# Editing a nanobody against the acyltransferase YncA

The target is YncA, an L-amino acid N-acyltransferase from Actinomycetospora, and the sequence used here may be just one domain of it. The site of interest is a patch of helical surface and the loops beside it.

Target sequence: MTTEGPPTEQPEVRVRRAGAPDGDAVAALRRAWVEQRGRVAPGADPGFERGFATWWRAELSHHAVWVAEVRSGSGWGVVGSLDVAEVAAMPAPGRPGERWGYVGSLVALGAAPRGVPRRLLGAAVTHARERGLVRLVLRPSPAGAAFYRAAGFTPAGDDIVVLPTAGGGPGGTG

The binder is a nanobody, a single antibody domain with three variable loops, CDR1 to CDR3, set on a framework. Residues are numbered sequentially along each chain, not by an antibody convention.

Starting nanobody: EVQLVESGGGLVQAGGSLRLSCVASGIILRLETTAWYRQPPGNERDWVATIKGEQTDYADSVKGRFTVSRDNAKNTLYLQMNSLEPEDTATYYCWDFMRDIWGQGTLVTVSS

Predicted starting complex, target first:
Amino acid sequence: MTTEGPPTEQPEVRVRRAGAPDGDAVAALRRAWVEQRGRVAPGADPGFERGFATWWRAELSHHAVWVAEVRSGSGWGVVGSLDVAEVAAMPAPGRPGERWGYVGSLVALGAAPRGVPRRLLGAAVTHARERGLVRLVLRPSPAGAAFYRAAGFTPAGDDIVVLPTAGGGPGGTG
Amino acid sequence: EVQLVESGGGLVQAGGSLRLSCVASGIILRLETTAWYRQPPGNERDWVATIKGEQTDYADSVKGRFTVSRDNAKNTLYLQMNSLEPEDTATYYCWDFMRDIWGQGTLVTVSS
């Protein structure tokens, strides 16, 4: 029965909003994820955790972050996260500023139970509806495109245009 | 309780047509993002088509051959499958995004 019903029993998973105390766990997840993908050597960038903690304290109030956790002994281990950077547009008379979200990161470790990315995305969409965000925006990887299309994301067409502004400076290596 | 029940699967010759149904209870399909997935024998589930409101989207492998639609009065999702190929053989599932709920599936076998 690999295909005919619900998956076989999975470890207990919960999805919850991350708060200020969760920074170290999210940083550890981020490191594990990039190392598992072979994007960096194990232990590369030894200053990452300190820099992440600084970012977390400074920026969390402009983000909504969720973690997916699995039971690990007597506690919980983080196996996935989703980050939404929230934007509040400038209001005008008769036009309250729109709020919208950029999904900057959706990651799940290779060992995470099936469905973790879908549950994280569902939590973000629920939040968007409850907070009145008018849209969620993201840049999908080619491998992730079907996942987001299945969830109802559509191309923005001509509604979003982009001007790249990064370039080679005196310090750039090109 | 939310339930999705697929029906309409069966054996069909290559080049033939078949229409699948997914009857929903406990949710209003007009307000949902819902999709069809399929699971070929021995493979993972693949996304087929999504409907949200009036918008539809399709996997490249079925575009032009399959059409997803919804009957709001019957709270039923349909998948019209035309020009079927043996590669379309799979168990077909309907799925609701927000609740992450699947039906039990309906088997489609396309013979060459």
């Amino acid at each position: 029965m690999t295909t005919e019903g619900p998956p076989t029993e999975q470890p207990e998973v919960r999805v919850r909003r991350a708060g200020a105390p969760d920074g170290d766990a999210v940083a550890a997840l981020r490191r594990a994820w990039v190392e598992q993908r072979g994007r960096v050597a194990p232990g590369a960038d030894p200053g990452f955790e300190r820099g992440f903690a600084t970012w977390w304290r400074a920026e969390l109030s402009h983000h909504a972050v969720w973690v997916a956790e699995v039971r690990s002994g007597s506690g919980w281990g983080v196996v996935g996260s989703l980050d939404v950077a929230e934007v509040a547009a400038m209001p005008a008379p008769g036009r309250p500023g729109e709020r919208w979200g950029y999904v900057g990161s959706l990651v799940a470790l290779g060992a995470a139970p099936r469905g973790v990315p879908r549950r994280l995305l569902g939590a973000a969409v629920t939040h968007a509806r409850e907070r009145g965000l008018v849209r969620l925006v993201l840049r999908p990887s080619p491998a992730g495109a079907a996942f987001y299309r299945a969830a109802g994301f559509t191309p923005a067409g001509d509604d979003i245009v982009v001007l790249p502004t990064a370039g080679g400076g005196p310090g750039g290596t090109g | 309780e939310v339930q999705l029940v697929e029906s309409g699967g069966g054996l069909v010759q290559a080049g033939g047509s078949l229409r699948l149904s997914c009857v929903a209870s406990g949710i209003i399909l007009r307000l949902e993002t819902t999709a069809w997935y399929r699971q070929p024998p021995g493979n993972e589930r693949d996304w087929v088509a999504t409907i949200k409101g009036e918008q539809t989207d399709y996997a490249d492998s079925v575009k032009g051959r399959f059409t997803v639609s919804r009957d709001n009065a019957k709270n039923t999702l349909y998948l019209q499958m035309n020009s079927l190929e043996p590669e379309d053989t799979a168990t077909y599932y309907c799925w609701d995004f927000m609740r992450d709920i699947w039906g039990q599936g309906t088997l489609v076998t396309v013979s060459s």

Each step makes one edit to the best design so far. All structures and outcomes here are computed predictions, not measurements, and real binding may differ.

## Around CDR1 and CDR3

The first step changes the nanobody's alanine 35 to isoleucine, which is predicted to weaken affinity for the target. This puts a larger, branched side chain in CDR1. Neither the starting design nor the variant docks convincingly, so there are no reliable contacts to explain the loss.

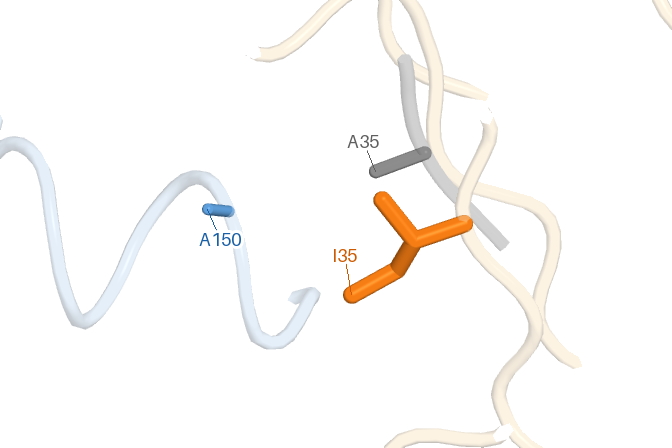
Alanine 35 to isoleucine near the target's Ala150, with the old side chain in gray, the new one in orange and the target in blue. The close-ups each come from a single predicted structure, whose polar contacts are dashed; only those that persist from model to model count as bonds in the text.

Changing threonine 33 to methionine, also in CDR1, is expected to leave the nanobody a weaker binder. A short polar side chain becomes long and greasy, but the placement on the target remains too uncertain to say why that hurts. Thr33 stays.

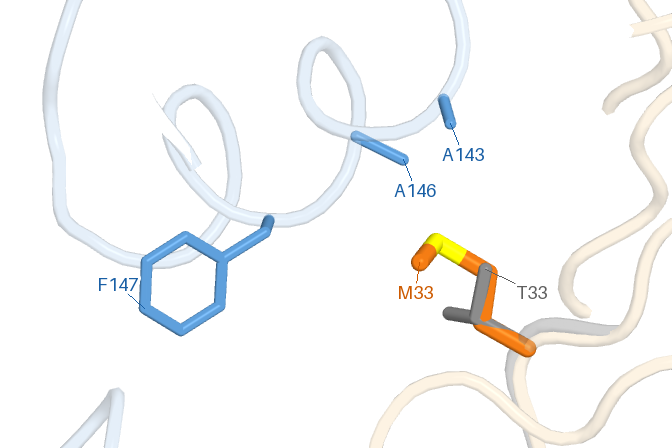
Threonine 33 to methionine, with the old binder overlaid on the new pose beside the target's Ala143, Ala146 and Phe147.

The aspartate 100 to phenylalanine variant underperforms the starting design in predicted binding. Trading a negative charge for an aromatic ring in CDR3 still gives no dependable binding geometry, and the edit is dropped.

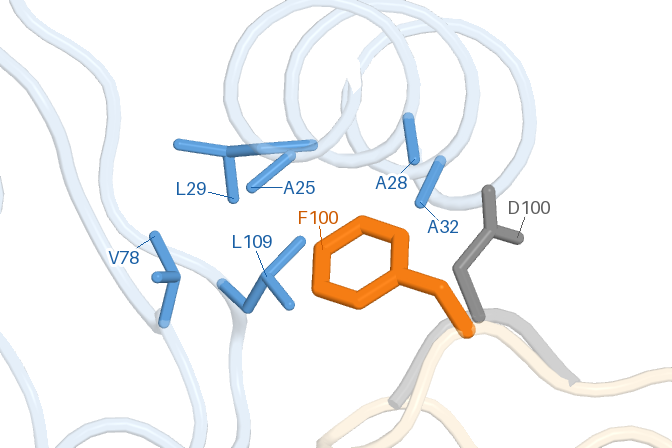
Aspartate 100 to phenylalanine, with the old binder overlaid on the new pose among target residues including Ala28, Leu29 and Val78.

## CDR2 and the surface around the target's Arg149

Editing tyrosine 58 to phenylalanine improves predicted affinity. Previously hard to place, the nanobody now has a defined position, with the backbone of Phe58 hydrogen bonding to the target's Arg149. The edit only removes a ring hydroxyl, and tyrosine has the same backbone, so this bond does not by itself explain the gain. Phe58 is carried forward.

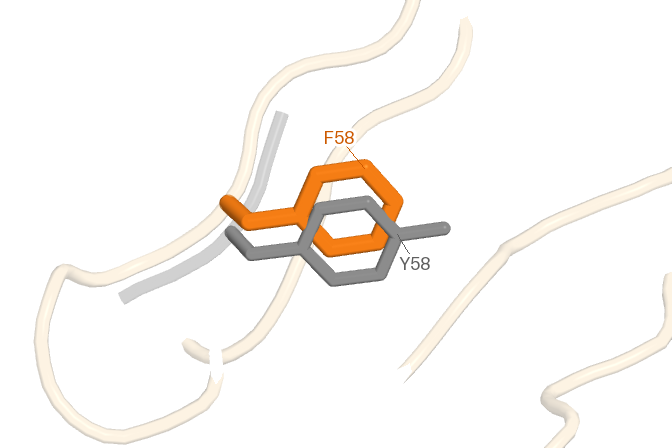
Tyrosine 58 to phenylalanine, with no target residue close enough to be drawn.

Switching glutamine 55 to glutamate is expected to make a far weaker binder. Gln55 only grazes the target's Thr154, yet with Glu55 the complex loses its defined arrangement. The side chains are nearly the same shape, which points to the new negative charge, although so light a contact hardly accounts for the size of the loss. Gln55 stays.

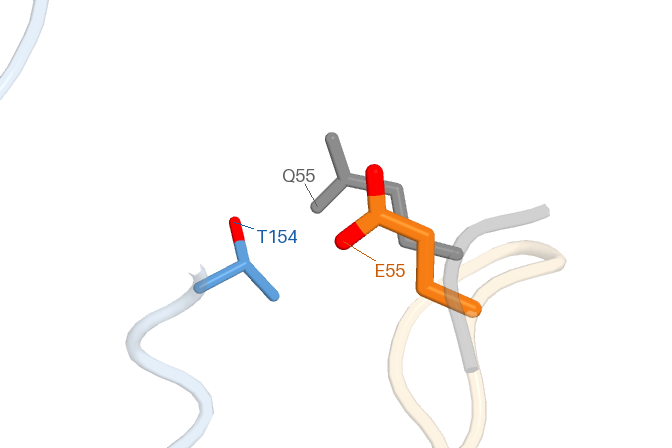
Glutamine 55 to glutamate beside the target's Thr154.

The threonine 50 to methionine variant falls far short of the best design so far in modelled binding. Thr50 hydrogen bonds to the target's backbone at Arg149 and Ala150 and rests against Ala150, while the Met50 variant cannot be placed reliably. Methionine lacks the hydroxyl and needs more room, so it probably spoils a close polar fit against the helix. Thr50 is kept.

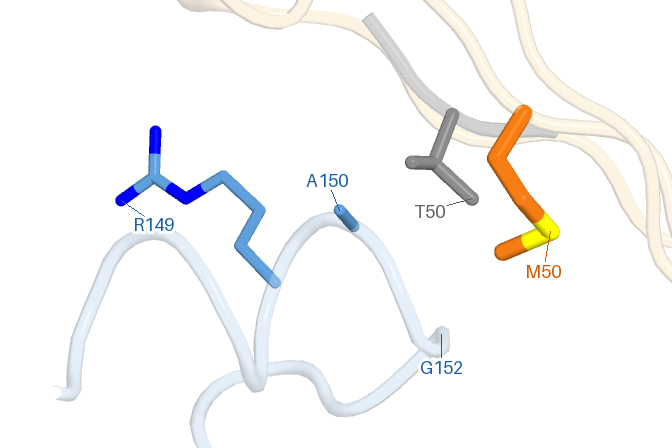
Threonine 50 to methionine beside the target's Arg149, Ala150 and Gly152.

## CDR3 and the helix carrying the target's Arg118

Changing aspartate 100 to glycine greatly improves predicted affinity. Asp100 lies against the target's Arg118 and forms a salt bridge with it, whereas Gly100 only brushes that arginine. Nearby, however, the backbone of the nanobody's Met98 gains a hydrogen bond to Arg118.

Glycine has no side chain and allows unusual backbone angles, so it may let CDR3 settle better against the helix. That would also fit the earlier loss with bulky phenylalanine here. A salt bridge is not automatically worth keeping, and Gly100 joins Phe58 in the best design so far.

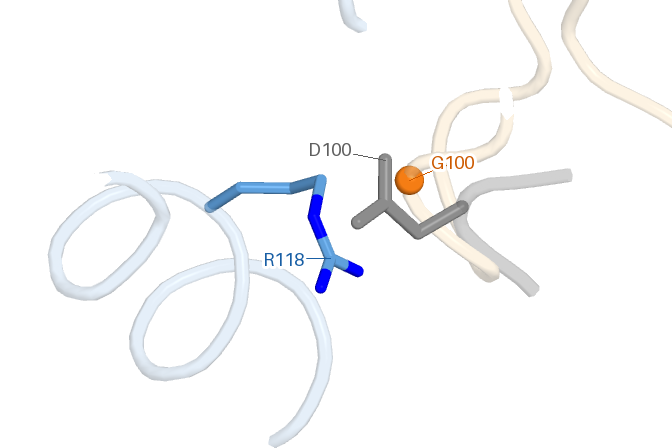
Aspartate 100 to glycine beside the target's Arg118.

Taking phenylalanine 97 to tyrosine is predicted to leave a much weaker binder. Phe97 nestles among the target's Arg118, Leu121, Gly122, Val125 and Ala151, and its backbone hydrogen bonds to Arg118. With Tyr97, no trustworthy docking emerges. The added hydroxyl probably finds neither space nor a partner in this largely nonpolar spot, and the edit is discarded.

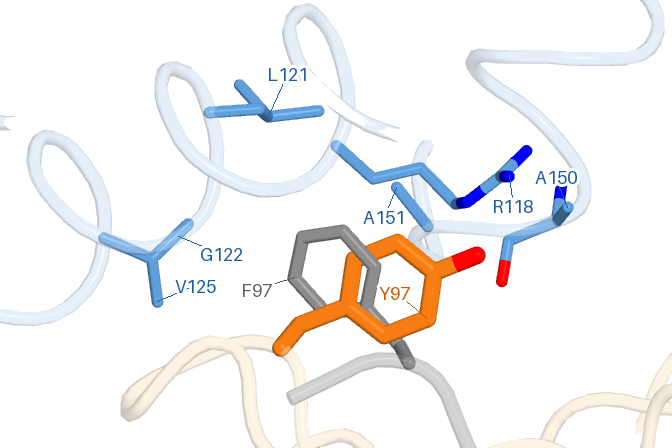
Phenylalanine 97 to tyrosine among the target's Arg118, Leu121, Gly122, Val125, Ala150 and Ala151.

## CDR2 and the loop at the target's Gly152

The aspartate 57 to isoleucine variant roughly matches the best design so far in computed binding. Asp57 forms a salt bridge with the target's Arg149. Ile57 instead leans against Arg149 and Thr154, and the nanobody's Phe58 loses its backbone hydrogen bond to Arg149. The new packing may offset the lost polar contacts, but with no clear gain, Asp57 stays.

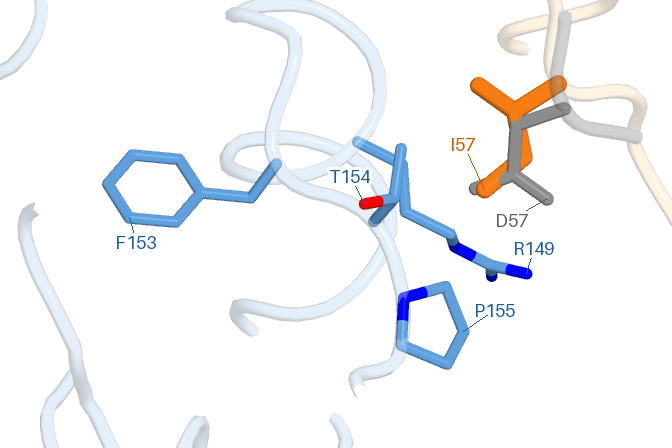
Aspartate 57 to isoleucine beside the target's Arg149, Phe153, Thr154 and Pro155.

Editing lysine 52 to asparagine raises predicted affinity. Lys52 has no consistent contact with the target, and Asn52 makes only glancing contact with its Gly152. That is too little to explain the gain, though shedding a long, positively charged side chain may help near an arginine-bearing surface. Asn52 is carried forward.

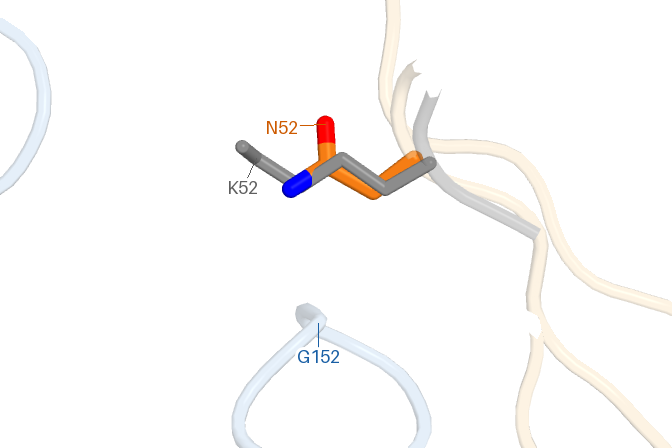
Lysine 52 to asparagine beside the target's Gly152.

Changing aspartate 57 to leucine is expected to make the nanobody a far weaker binder. Leu57 sits against the target's Arg149, Gly152 and Thr154, at the cost of the salt bridge and the Phe58 backbone hydrogen bond. Isoleucine gives up the same bonds with little effect, so those losses cannot be the whole story. Leucine's different branching may matter, as may the presence of Asn52. The edit is dropped.

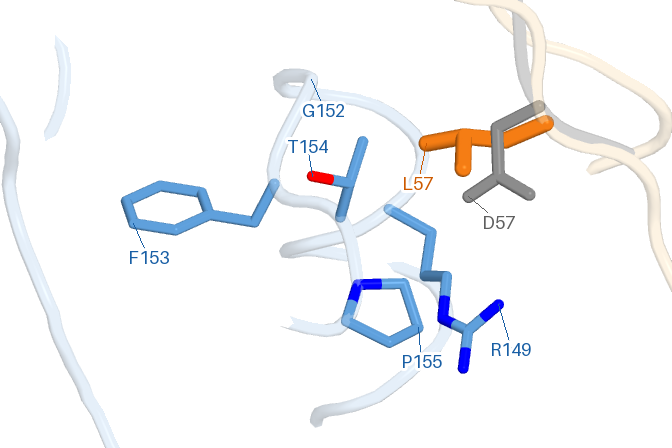
Aspartate 57 to leucine beside the target's Arg149 and its loop from Gly152 to Pro155.

## CDR3 and the patch around the target's Leu121

The phenylalanine 97 to isoleucine variant trails the best design so far by a wide margin in predicted binding. Phe97 reaches from the target's Arg118 helix across to Ala151, while Ile97 leaves the nanobody without a settled position. Isoleucine is hydrophobic too, which suggests that the ring's size and flat shape matter.

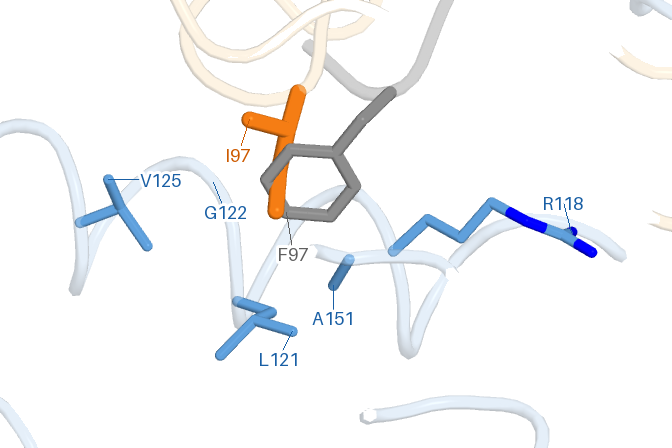
Phenylalanine 97 to isoleucine among the target's Arg118, Leu121, Gly122, Val125 and Ala151.

Editing phenylalanine 97 to leucine sharply weakens modelled affinity. Leu97 still meets the target's Leu121, Gly122 and Val125, but loses Arg118, backbone hydrogen bond included, and Ala151.

The nanobody also shifts. Its Thr33, Asn52 and Leu31 backbone gain hydrogen bonds to the target's Arg129, while its Thr33, Tyr37 and Trp47 come away from the target's Ala151, Ala150 and Ala146, respectively. The new bonds apparently cannot repay what is lost, and Phe97 stays.

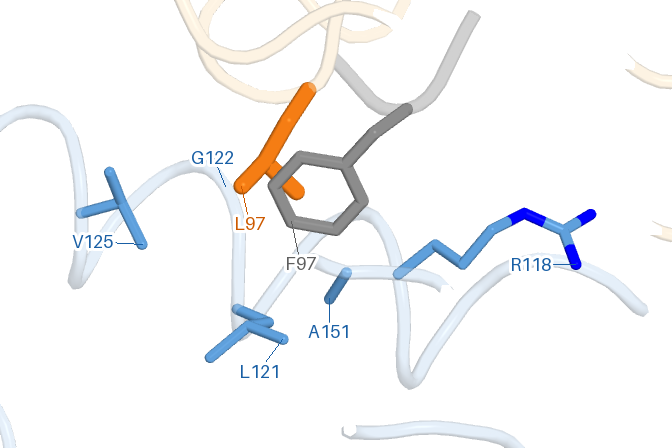
Phenylalanine 97 to leucine, shown with the target's Arg118, Leu121, Gly122, Val125 and Ala151.

Switching phenylalanine 97 to glutamine is predicted to give a much weaker binder. The ring's broad contact disappears, and the docking becomes uncertain. A flexible polar amide is presumably a poor match for the target's Leu121 and Val125, and the edit is not kept.

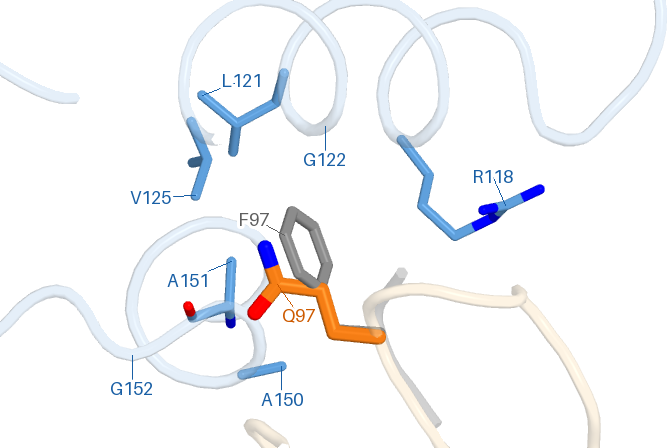
Phenylalanine 97 to glutamine, with the variant overlaid on the earlier pose near target residues including Arg118, Leu121, Val125 and Ala151.

## CDR2 between the target's Arg149 and Thr154

The aspartate 57 to glutamate variant underperforms the best design so far in predicted binding. Glu57 keeps the salt bridge with the target's Arg149 and adds contact with Thr154, so the contacts offer no obvious reason. The longer, more flexible side chain may simply cost more to hold in place. Asp57 remains.

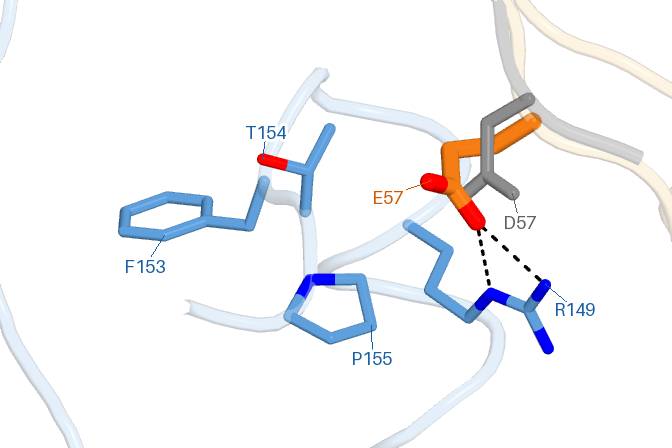
Aspartate 57 to glutamate beside the target's Arg149, Phe153, Thr154 and Pro155.

## The whole interface

The best design overall combines tyrosine 58 to phenylalanine, aspartate 100 to glycine and lysine 52 to asparagine. It is predicted to bind far better than the start, and its interface is modelled with confidence.

Final nanobody: EVQLVESGGGLVQAGGSLRLSCVASGIILRLETTAWYRQPPGNERDWVATINGEQTDFADSVKGRFTVSRDNAKNTLYLQMNSLEPEDTATYYCWDFMRGIWGQGTLVTVSS

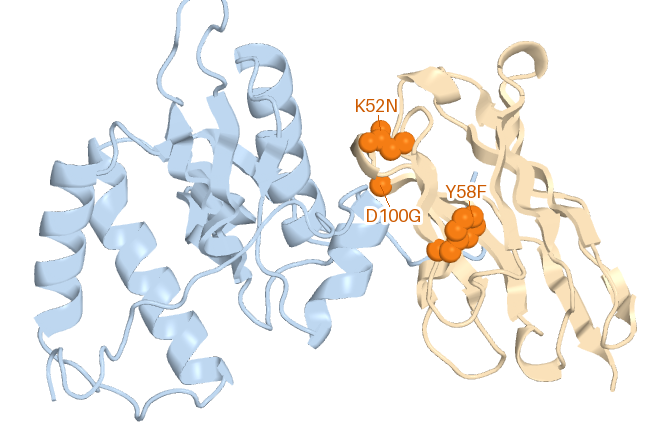
The final complex, with the target in pale blue, the nanobody in pale orange and the side chains that differ from the start as orange spheres.

In CDR3, the predictions favor phenylalanine at position 97, seated on the target's patch around Leu121, Gly122, Val125 and Ala151. The backbones of Phe97 and Met98 hydrogen bond to the target's Arg118, with glycine preferred nearby at 100. The nanobody's Trp95 spans the target's Arg118 and Ala150, while its Thr33, Tyr37 and Trp47 cover the site's alanines and its Arg45 meets the target's Pro6. Of those supporting residues, only Thr33 is probed by an edit.

In CDR2, they favor a small hydroxyl-bearing threonine at 50 to reach the target's backbone, and aspartate at 57 to pair with its Arg149, although isoleucine does about as well alongside Lys52. They also prefer neutral amides at 52 and 55 and phenylalanine at 58. The nanobody's Lys63 remains close to the like-charged Arg149, a possible repulsion that is untested.

The predictions argue against tyrosine, aliphatic side chains or glutamine at 97, methionine at 50, glutamate at 55, and leucine or glutamate at 57. With less structural support, they also disfavor the bulkier replacements tried at 33, 35 and 100. On this surface, a close fit and well-placed backbone hydrogen bonds appear to count for more than added bulk or charge.